A phenylalanine on a loop of the ThiS family protein from Couchioplanes caeruleus marks the site considered here, which also includes helices bearing leucine, valine, proline, tyrosine and histidine. The binder is a nanobody. Every structure and binding effect described is computed rather than measured.

Target sequence: MHIRLPGTLLHYVGHSDALIYDAGTVRDALSMLVQEYPPLGLVLLDPTGQVQRFHSLFLNGEQLRNDELDRSAAADDRLEVLTAIAGG

Starting nanobody: QVQLVESGGGLVQAGGSLRLSCVVSGSISGPNVGGWYRQAPGKQRELVAAINSNDRIYYVDSVKGRFTISKDNAKKTVYLQMNSLKPEDTADYFCNLLILGDAPREVWGQGTQVTVSS

In silico complex, binder last:
Amino acid sequence: MHIRLPGTLLHYVGHSDALIYDAGTVRDALSMLVQEYPPLGLVLLDPTGQVQRFHSLFLNGEQLRNDELDRSAAADDRLEVLTAIAGG
Amino acid sequence: QVQLVESGGGLVQAGGSLRLSCVVSGSISGPNVGGWYRQAPGKQRELVAAINSNDRIYYVDSVKGRFTISKDNAKKTVYLQMNSLKPEDTADYFCNLLILGDAPREVWGQGTQVTVSS
Repeated sequence: MHIRLPGTLLHYVGHSDALIYDAGTVRDALSMLVQEYPPLGLVLLDPTGQVQRFHSLFLNGEQLRNDELDRSAAADDRLEVLTAIAGG
Repeated sequence: QVQLVESGGGLVQAGGSLRLSCVVSGSISGPNVGGWYRQAPGKQRELVAAINSNDRIYYVDSVKGRFTISKDNAKKTVYLQMNSLKPEDTADYFCNLLILGDAPREVWGQGTQVTVSS
């Protein structure tokens, strides 16, 4: 799975554009990302381990809800993280 | 408008201590992350420590057990207590505030120099 972060979060990954994880689910890929770059846990996740509500997740262009993170992930899947402006 | 002012840098012998302060002016509401970064001459800027609005903390491995990040919400101040300083800690130290939510943005301070002599 290939992960893209919004520009405001890129300094947490040293501006790497190669965020690629061999994960079975979207949740596992996000866990691997935070394990590689622990400070992302401060901005991506709430205290319960869910994605913060002001982020939106898009899997291959389709928006995911927070309760859909256990969807299967394939090697060519692309997950985009966007920070929502409206609705806080 | 949010601004950051750092203080507490200086020259110190190896094994010594310094406390950096970052005073935040203006209003902050919602999720945010306060952090300290450092940049030595000829090197890339690196995140040293961060604390979010829920008091979750990160340290880079090279400073764990020696540095402590904290905040005082009443004073709008983020601190970096640096103990057991090494010459490798010599750098410009920058305060950063990542403001999340409605209008996500970063704010940077001007930096404070820390020089650790051997």

Numbering is sequential along each chain, not by an antibody scheme, and residues are the binder's unless marked as the target's. Each variant is made from, and compared with, the working design, the best so far.

Problem: Does P to Y at position 31 weaken or strengthen the binder's grip?

Solution: It strengthens the predicted grip. In CDR1, proline only rests against target F54. Tyrosine keeps that contact and hydrogen-bonds to target Q52 and the target L42 backbone, so its reach and polarity probably help. This becomes the working design.

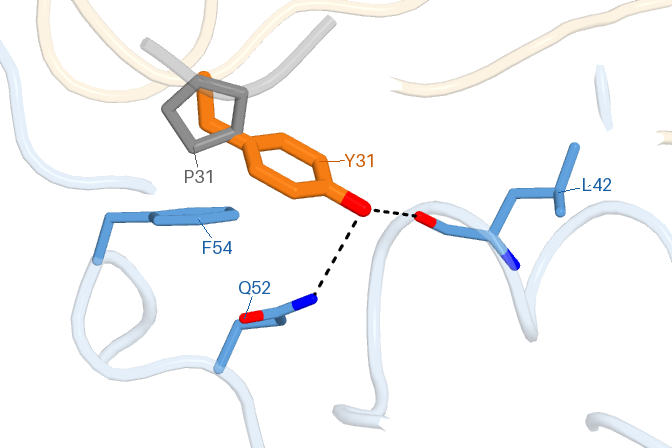
P to Y at position 31, old side chain gray and new orange, with target L42, Q52 and F54 in blue. The close-ups each come from a single predicted structure, whose polar contacts are dashed; a bond that most other predictions lack is treated as absent in the text.

Problem: Would you keep or drop G to P at position 101?

Solution: Either way; predicted binding hardly shifts. This CDR3 proline settles against target F54, which glycine only grazes, but Y37 leaves target H11 and L98 leaves target T8, while E106 gains packing with target H11. The working design stays.

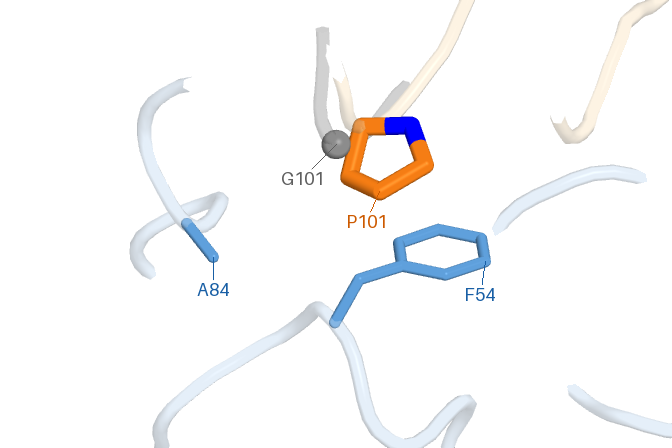
G to P at position 101, with target F54 and A84.

Problem: Do Y to S at position 31, L to W at 98 and R to L at 105 make a better or worse binder?

Solution: A far worse one, with no reliable binding arrangement predicted. Serine lacks tyrosine's reach, and tryptophan may crowd target T8 and Y12, where CDR3's L98 sits, but no substitution is isolated.

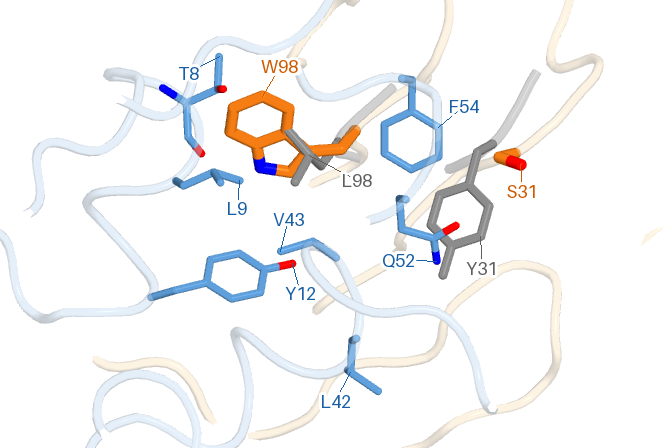
L to W at position 98 and Y to S at 31, overlaid on the earlier pose near target Y12 and F54.

Problem: What would you anticipate from Y to V at position 31, V to L at 33 and A to L at 50?

Solution: A decline in predicted binding. L33 trades target V43 for target Y12 and L42, and L50 in CDR2 reaches target Y12 and P39. Valine keeps target F54 but loses tyrosine's hydrogen bonds, which may outweigh the added packing.

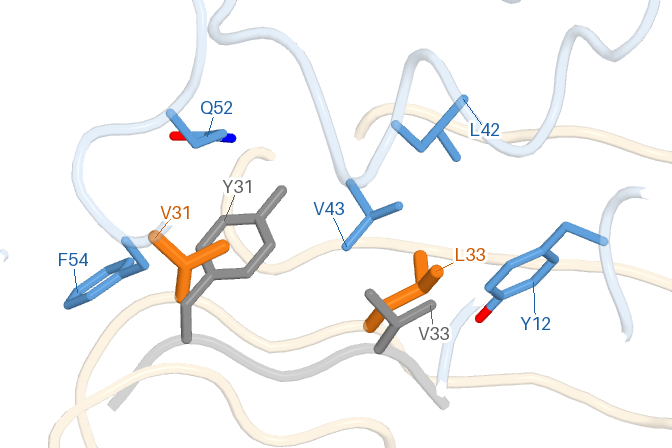
Y to V at position 31 and V to L at 33, with target Y12, L42 and F54.

Problem: What is the effect of L to F at position 100?

Solution: Neutral, by prediction. Both CDR3 side chains lie against target V43 and F54, and the ring extends to target T83 and I85, while L98 loses target T8. This patch seems to accept either hydrophobic residue. Leucine stays.

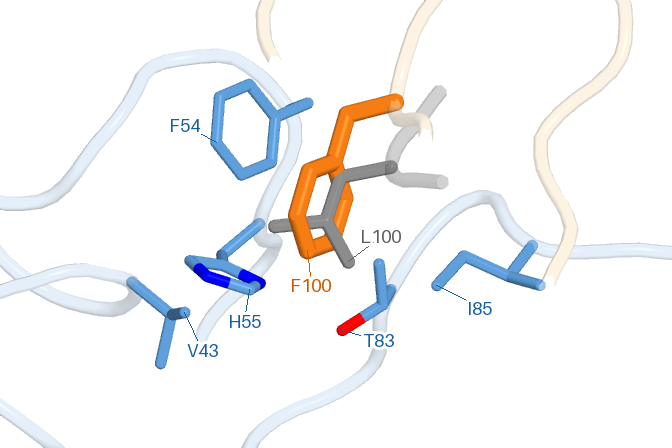
L to F at position 100, with target V43, F54, T83 and I85.

Problem: Do Y to L at position 58, L to Y at 100 and G to A at 101 loosen or tighten the grip?

Solution: They greatly loosen the predicted grip, leaving no trustworthy pose. Leucine removes the CDR2 ring lying on target P38 and P39, and tyrosine brings a hydroxyl toward a greasy patch. Either could contribute, as could the alanine.

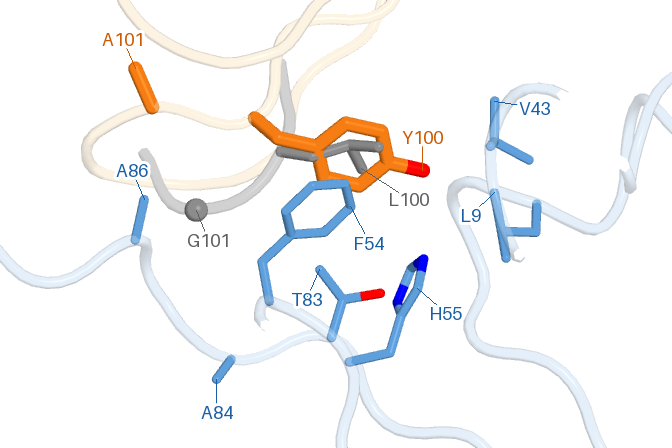
L to Y at position 100 and G to A at 101, with target V43, F54 and T83.

Problem: Would you keep or drop Y to W at position 58?

Solution: Either way; modelled binding is about the same. Tryptophan covers target P38 and P39 as tyrosine does and adds target L42. Aromatic faces generally pack well against proline, which may explain why both serve. Tyrosine stays.

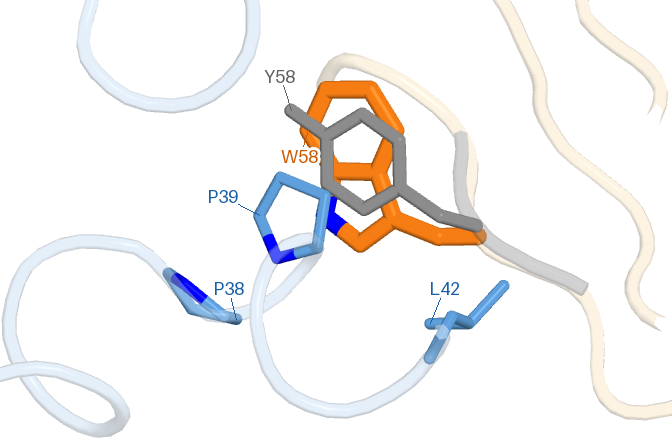
Y to W at position 58, with target P38, P39 and L42.

Problem: Is the binder better or worse with R to N at position 56 and L to K at 100?

Solution: Much worse in the prediction, which finds no convincing complex. CDR2 gives up the arginine that hydrogen-bonds to the target G41 backbone, and a charge replaces leucine beside target V43 and F54. Both are plausible costs.

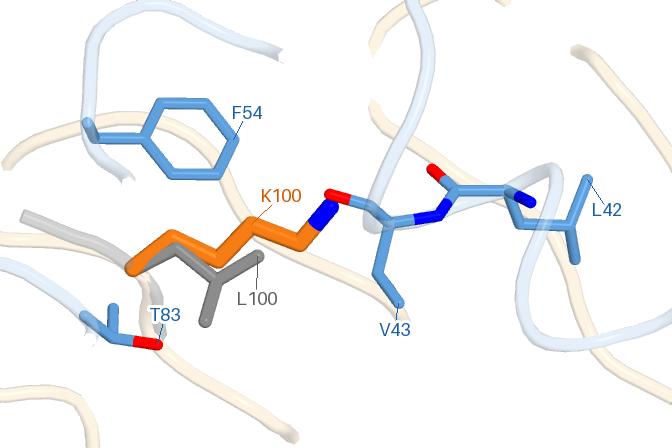
L to K at position 100, overlaid on the earlier pose near target V43 and F54.

Problem: What would you expect from Y to H at position 31 and R to W at 105?

Solution: A large decline in computed binding. Histidine retains target F54 and the target L42 backbone bond but loses target Q52. R105 in CDR3 only brushes target T8, and tryptophan finds no lasting partner. Their shares of the loss are unclear.

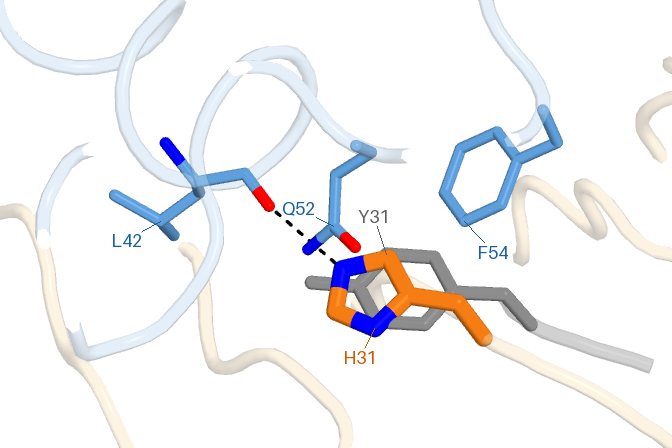
Y to H at position 31, with target L42, Q52 and F54.

Problem: What is the effect of L to V at position 98 with G to P at 101?

Solution: Positive, as modelled. Valine keeps target Y12 and releases target T8, while proline meets target F54. Target H11 gains a hydrogen bond from Y37 and packing from E106. Since proline alone is neutral, the smaller valine probably matters, alone or in partnership. Both enter the working design.

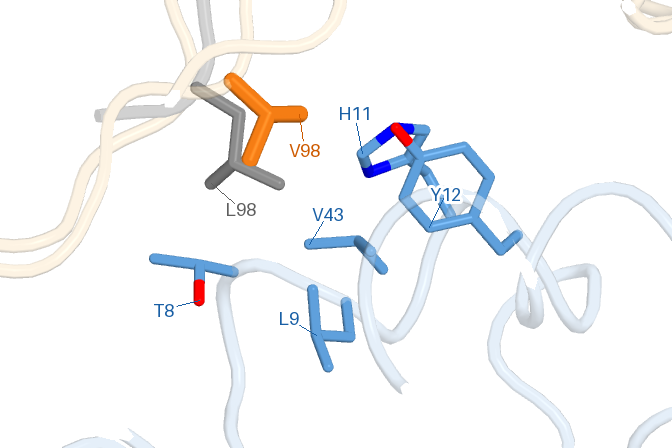
L to V at position 98, with target T8, H11 and Y12.

Problem: Do P to V at position 101, P to M at 104 and E to H at 106 weaken or strengthen the grip?

Solution: They weaken it severely, and no dependable pose is predicted. The prolines touch target F54 and T83, and the glutamate hydrogen-bonds to target H11. Replacing all three may disturb both CDR3's shape and its polar anchor.

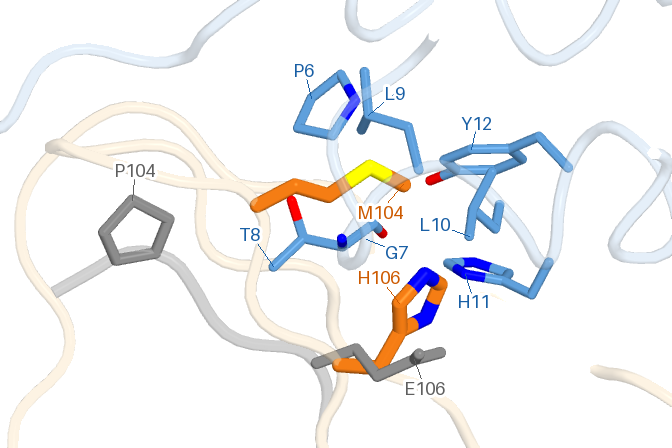
P to M at position 104 and E to H at 106, overlaid on the earlier pose near target T8 and H11.

Problem: Would you keep or drop L to K at position 100 alone?

Solution: Drop it; predicted binding suffers badly, and the binder's placement becomes uncertain. Leucine nestles among target V43, F54 and T83, where burying a charge is probably costly. This could also explain the earlier lysine variant's result.

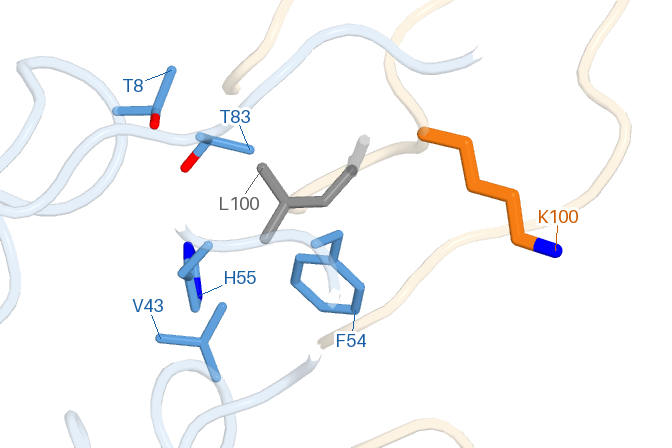
L to K at position 100, overlaid on the earlier pose near target V43, F54 and T83.

Problem: Do Y to G at position 31 and Y to W at 58 yield a better or worse binder?

Solution: A far worse one, with no credible modelled complex. Glycine removes the side chain that contacts target V43, Q52 and F54. Because W58 alone is neutral in an earlier design, glycine is the likelier cause.

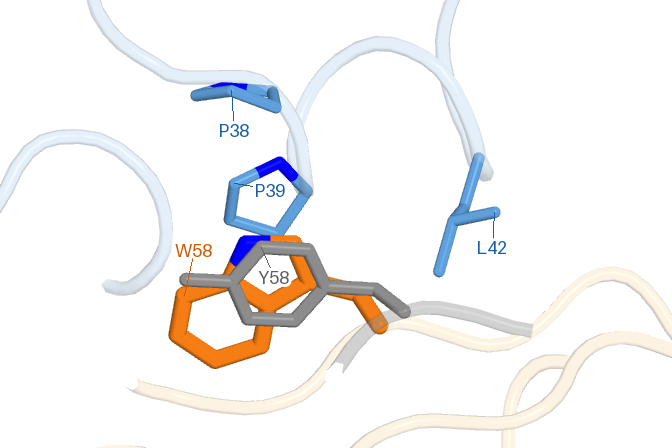
Y to W at position 58, with target P38, P39 and L42.

Problem: What would you anticipate from Y to W at position 58 alone in this working design?

Solution: Essentially no change in predicted binding. Either ring covers target P38 and P39, although V33 loses target L42 and E106 packs less against target H11. This points to glycine as the previous variant's liability. Tyrosine stays.

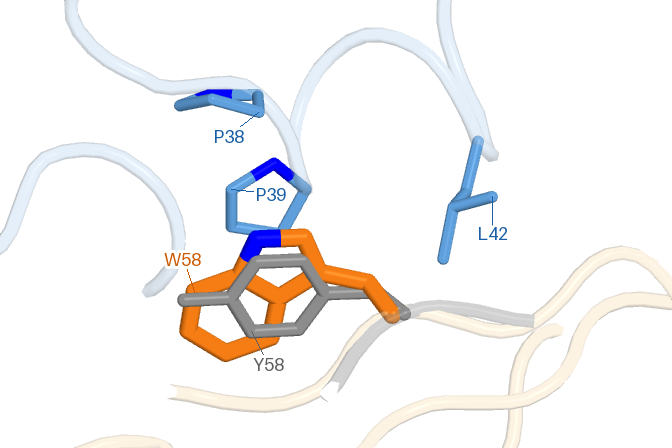
Y to W at position 58, beside target P38, P39 and L42.

Problem: Briefly, what is the effect of reverting Y to P at position 31?

Solution: Strongly negative, by prediction. Proline still touches target F54 but gives up target V43, target Q52 and the target L42 backbone bond. This isolated change suggests that touching the phenylalanine is only part of tyrosine's contribution.

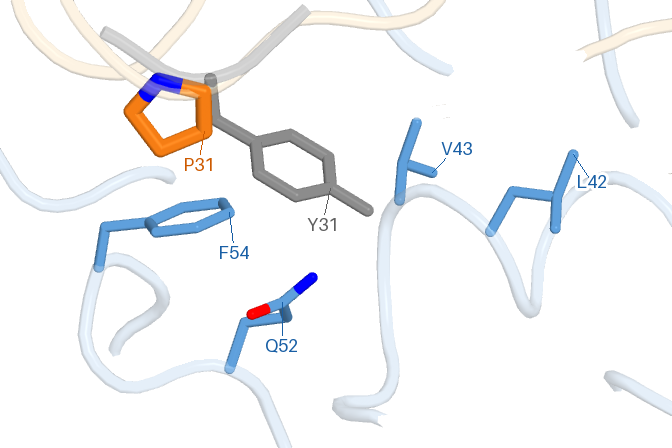
Y to P at position 31, with target L42, V43, Q52 and F54.

Problem: Do Y to T at position 31, P to M at 101 and E to N at 106 loosen or tighten the grip?

Solution: They loosen the computed grip sharply. Threonine and methionine both keep target F54, and asparagine hydrogen-bonds to target H11 and the target T8 backbone. Tyrosine's lost hydrogen bonds are a likely cause, though the other substitutions may contribute.

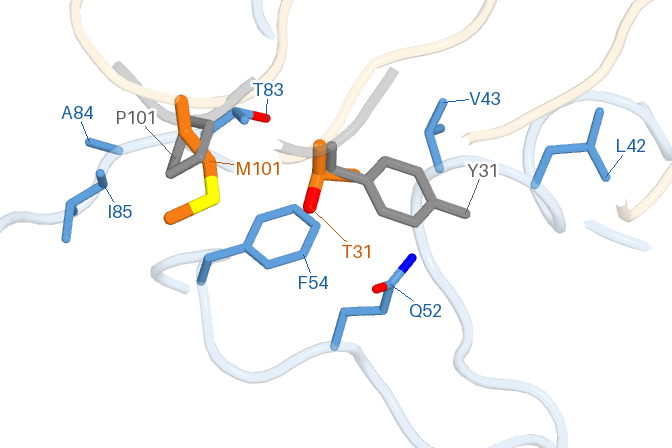
Y to T at position 31 and P to M at 101, with target L42, Q52 and F54.

Problem: Would you keep or drop A to V at position 50, Y to W at 58 and L to F at 100 together?

Solution: Keep them; predicted binding improves. Where alanine only skims target L42, valine presses against it and target Y12. Phenylalanine adds target H55 to leucine's contacts, while tryptophan keeps target P39 but loses target P38. Fuller hydrophobic packing may be responsible, but V50 is untested alone, so none takes sole credit. All three enter the working design.

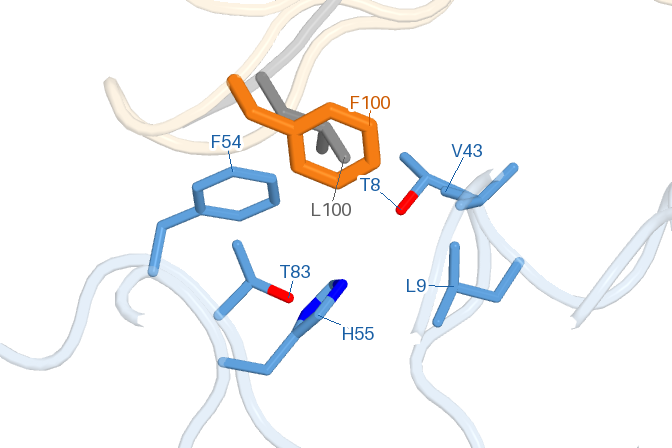
L to F at position 100, with target V43, F54, H55 and T83.

Problem: Does R to P at position 105 make a better or worse binder?

Solution: A much worse one, as modelled. Arginine hardly reaches target T8, and proline makes no stable contact, yet P101 loses target F54, P104 loses target T83 and V33 loses target Y12. Proline's restricted backbone probably reshapes CDR3.

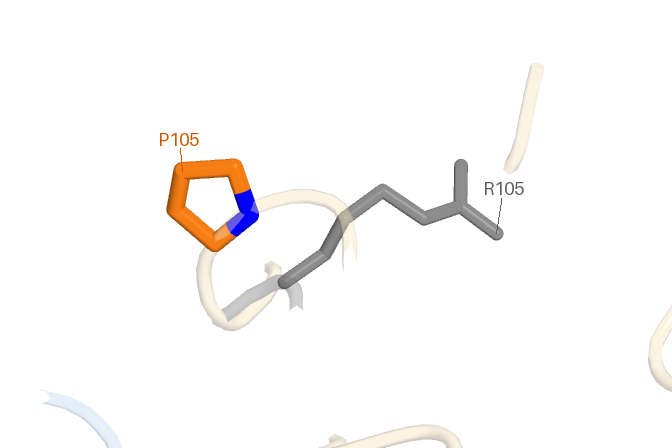
R to P at position 105, with no target residue close enough to draw.

The best design overall carries Y31, V50, W58, V98, F100 and P101. It is predicted to bind far better than the start, with moderate confidence in its modelled interface.

Final nanobody: QVQLVESGGGLVQAGGSLRLSCVVSGSISGYNVGGWYRQAPGKQRELVAVINSNDRIWYVDSVKGRFTISKDNAKKTVYLQMNSLKPEDTADYFCNLVIFPDAPREVWGQGTQVTVSS

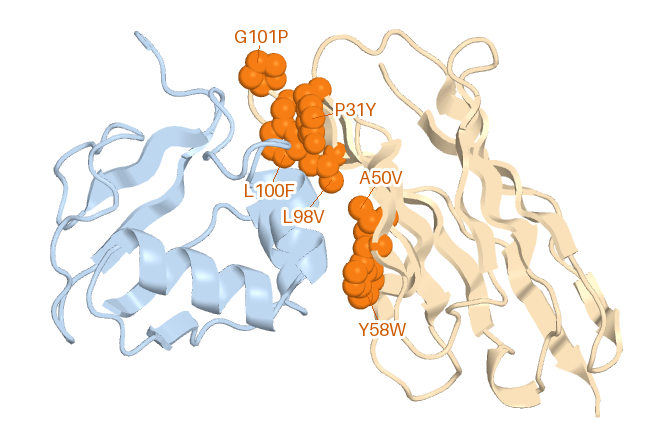
The final complex, target pale blue and binder pale orange, with side chains that differ from the start as orange spheres.

The predictions favor tyrosine at position 31, combining packing against target F54 with hydrogen bonds to target Q52 and the target L42 backbone. They favor leucine or phenylalanine at 100 beside target V43 and F54, and accept either tyrosine or tryptophan at 58 over target P39. Compact valines at 50 and 98 and proline at 101 do well in combination with other substitutions. E106 supplies a polar partner for target H11, though its contribution is never isolated. The predictions argue against replacing Y31, placing lysine at 100 or introducing proline at 105, where even a residue with little target contact appears to support its neighbors' fit.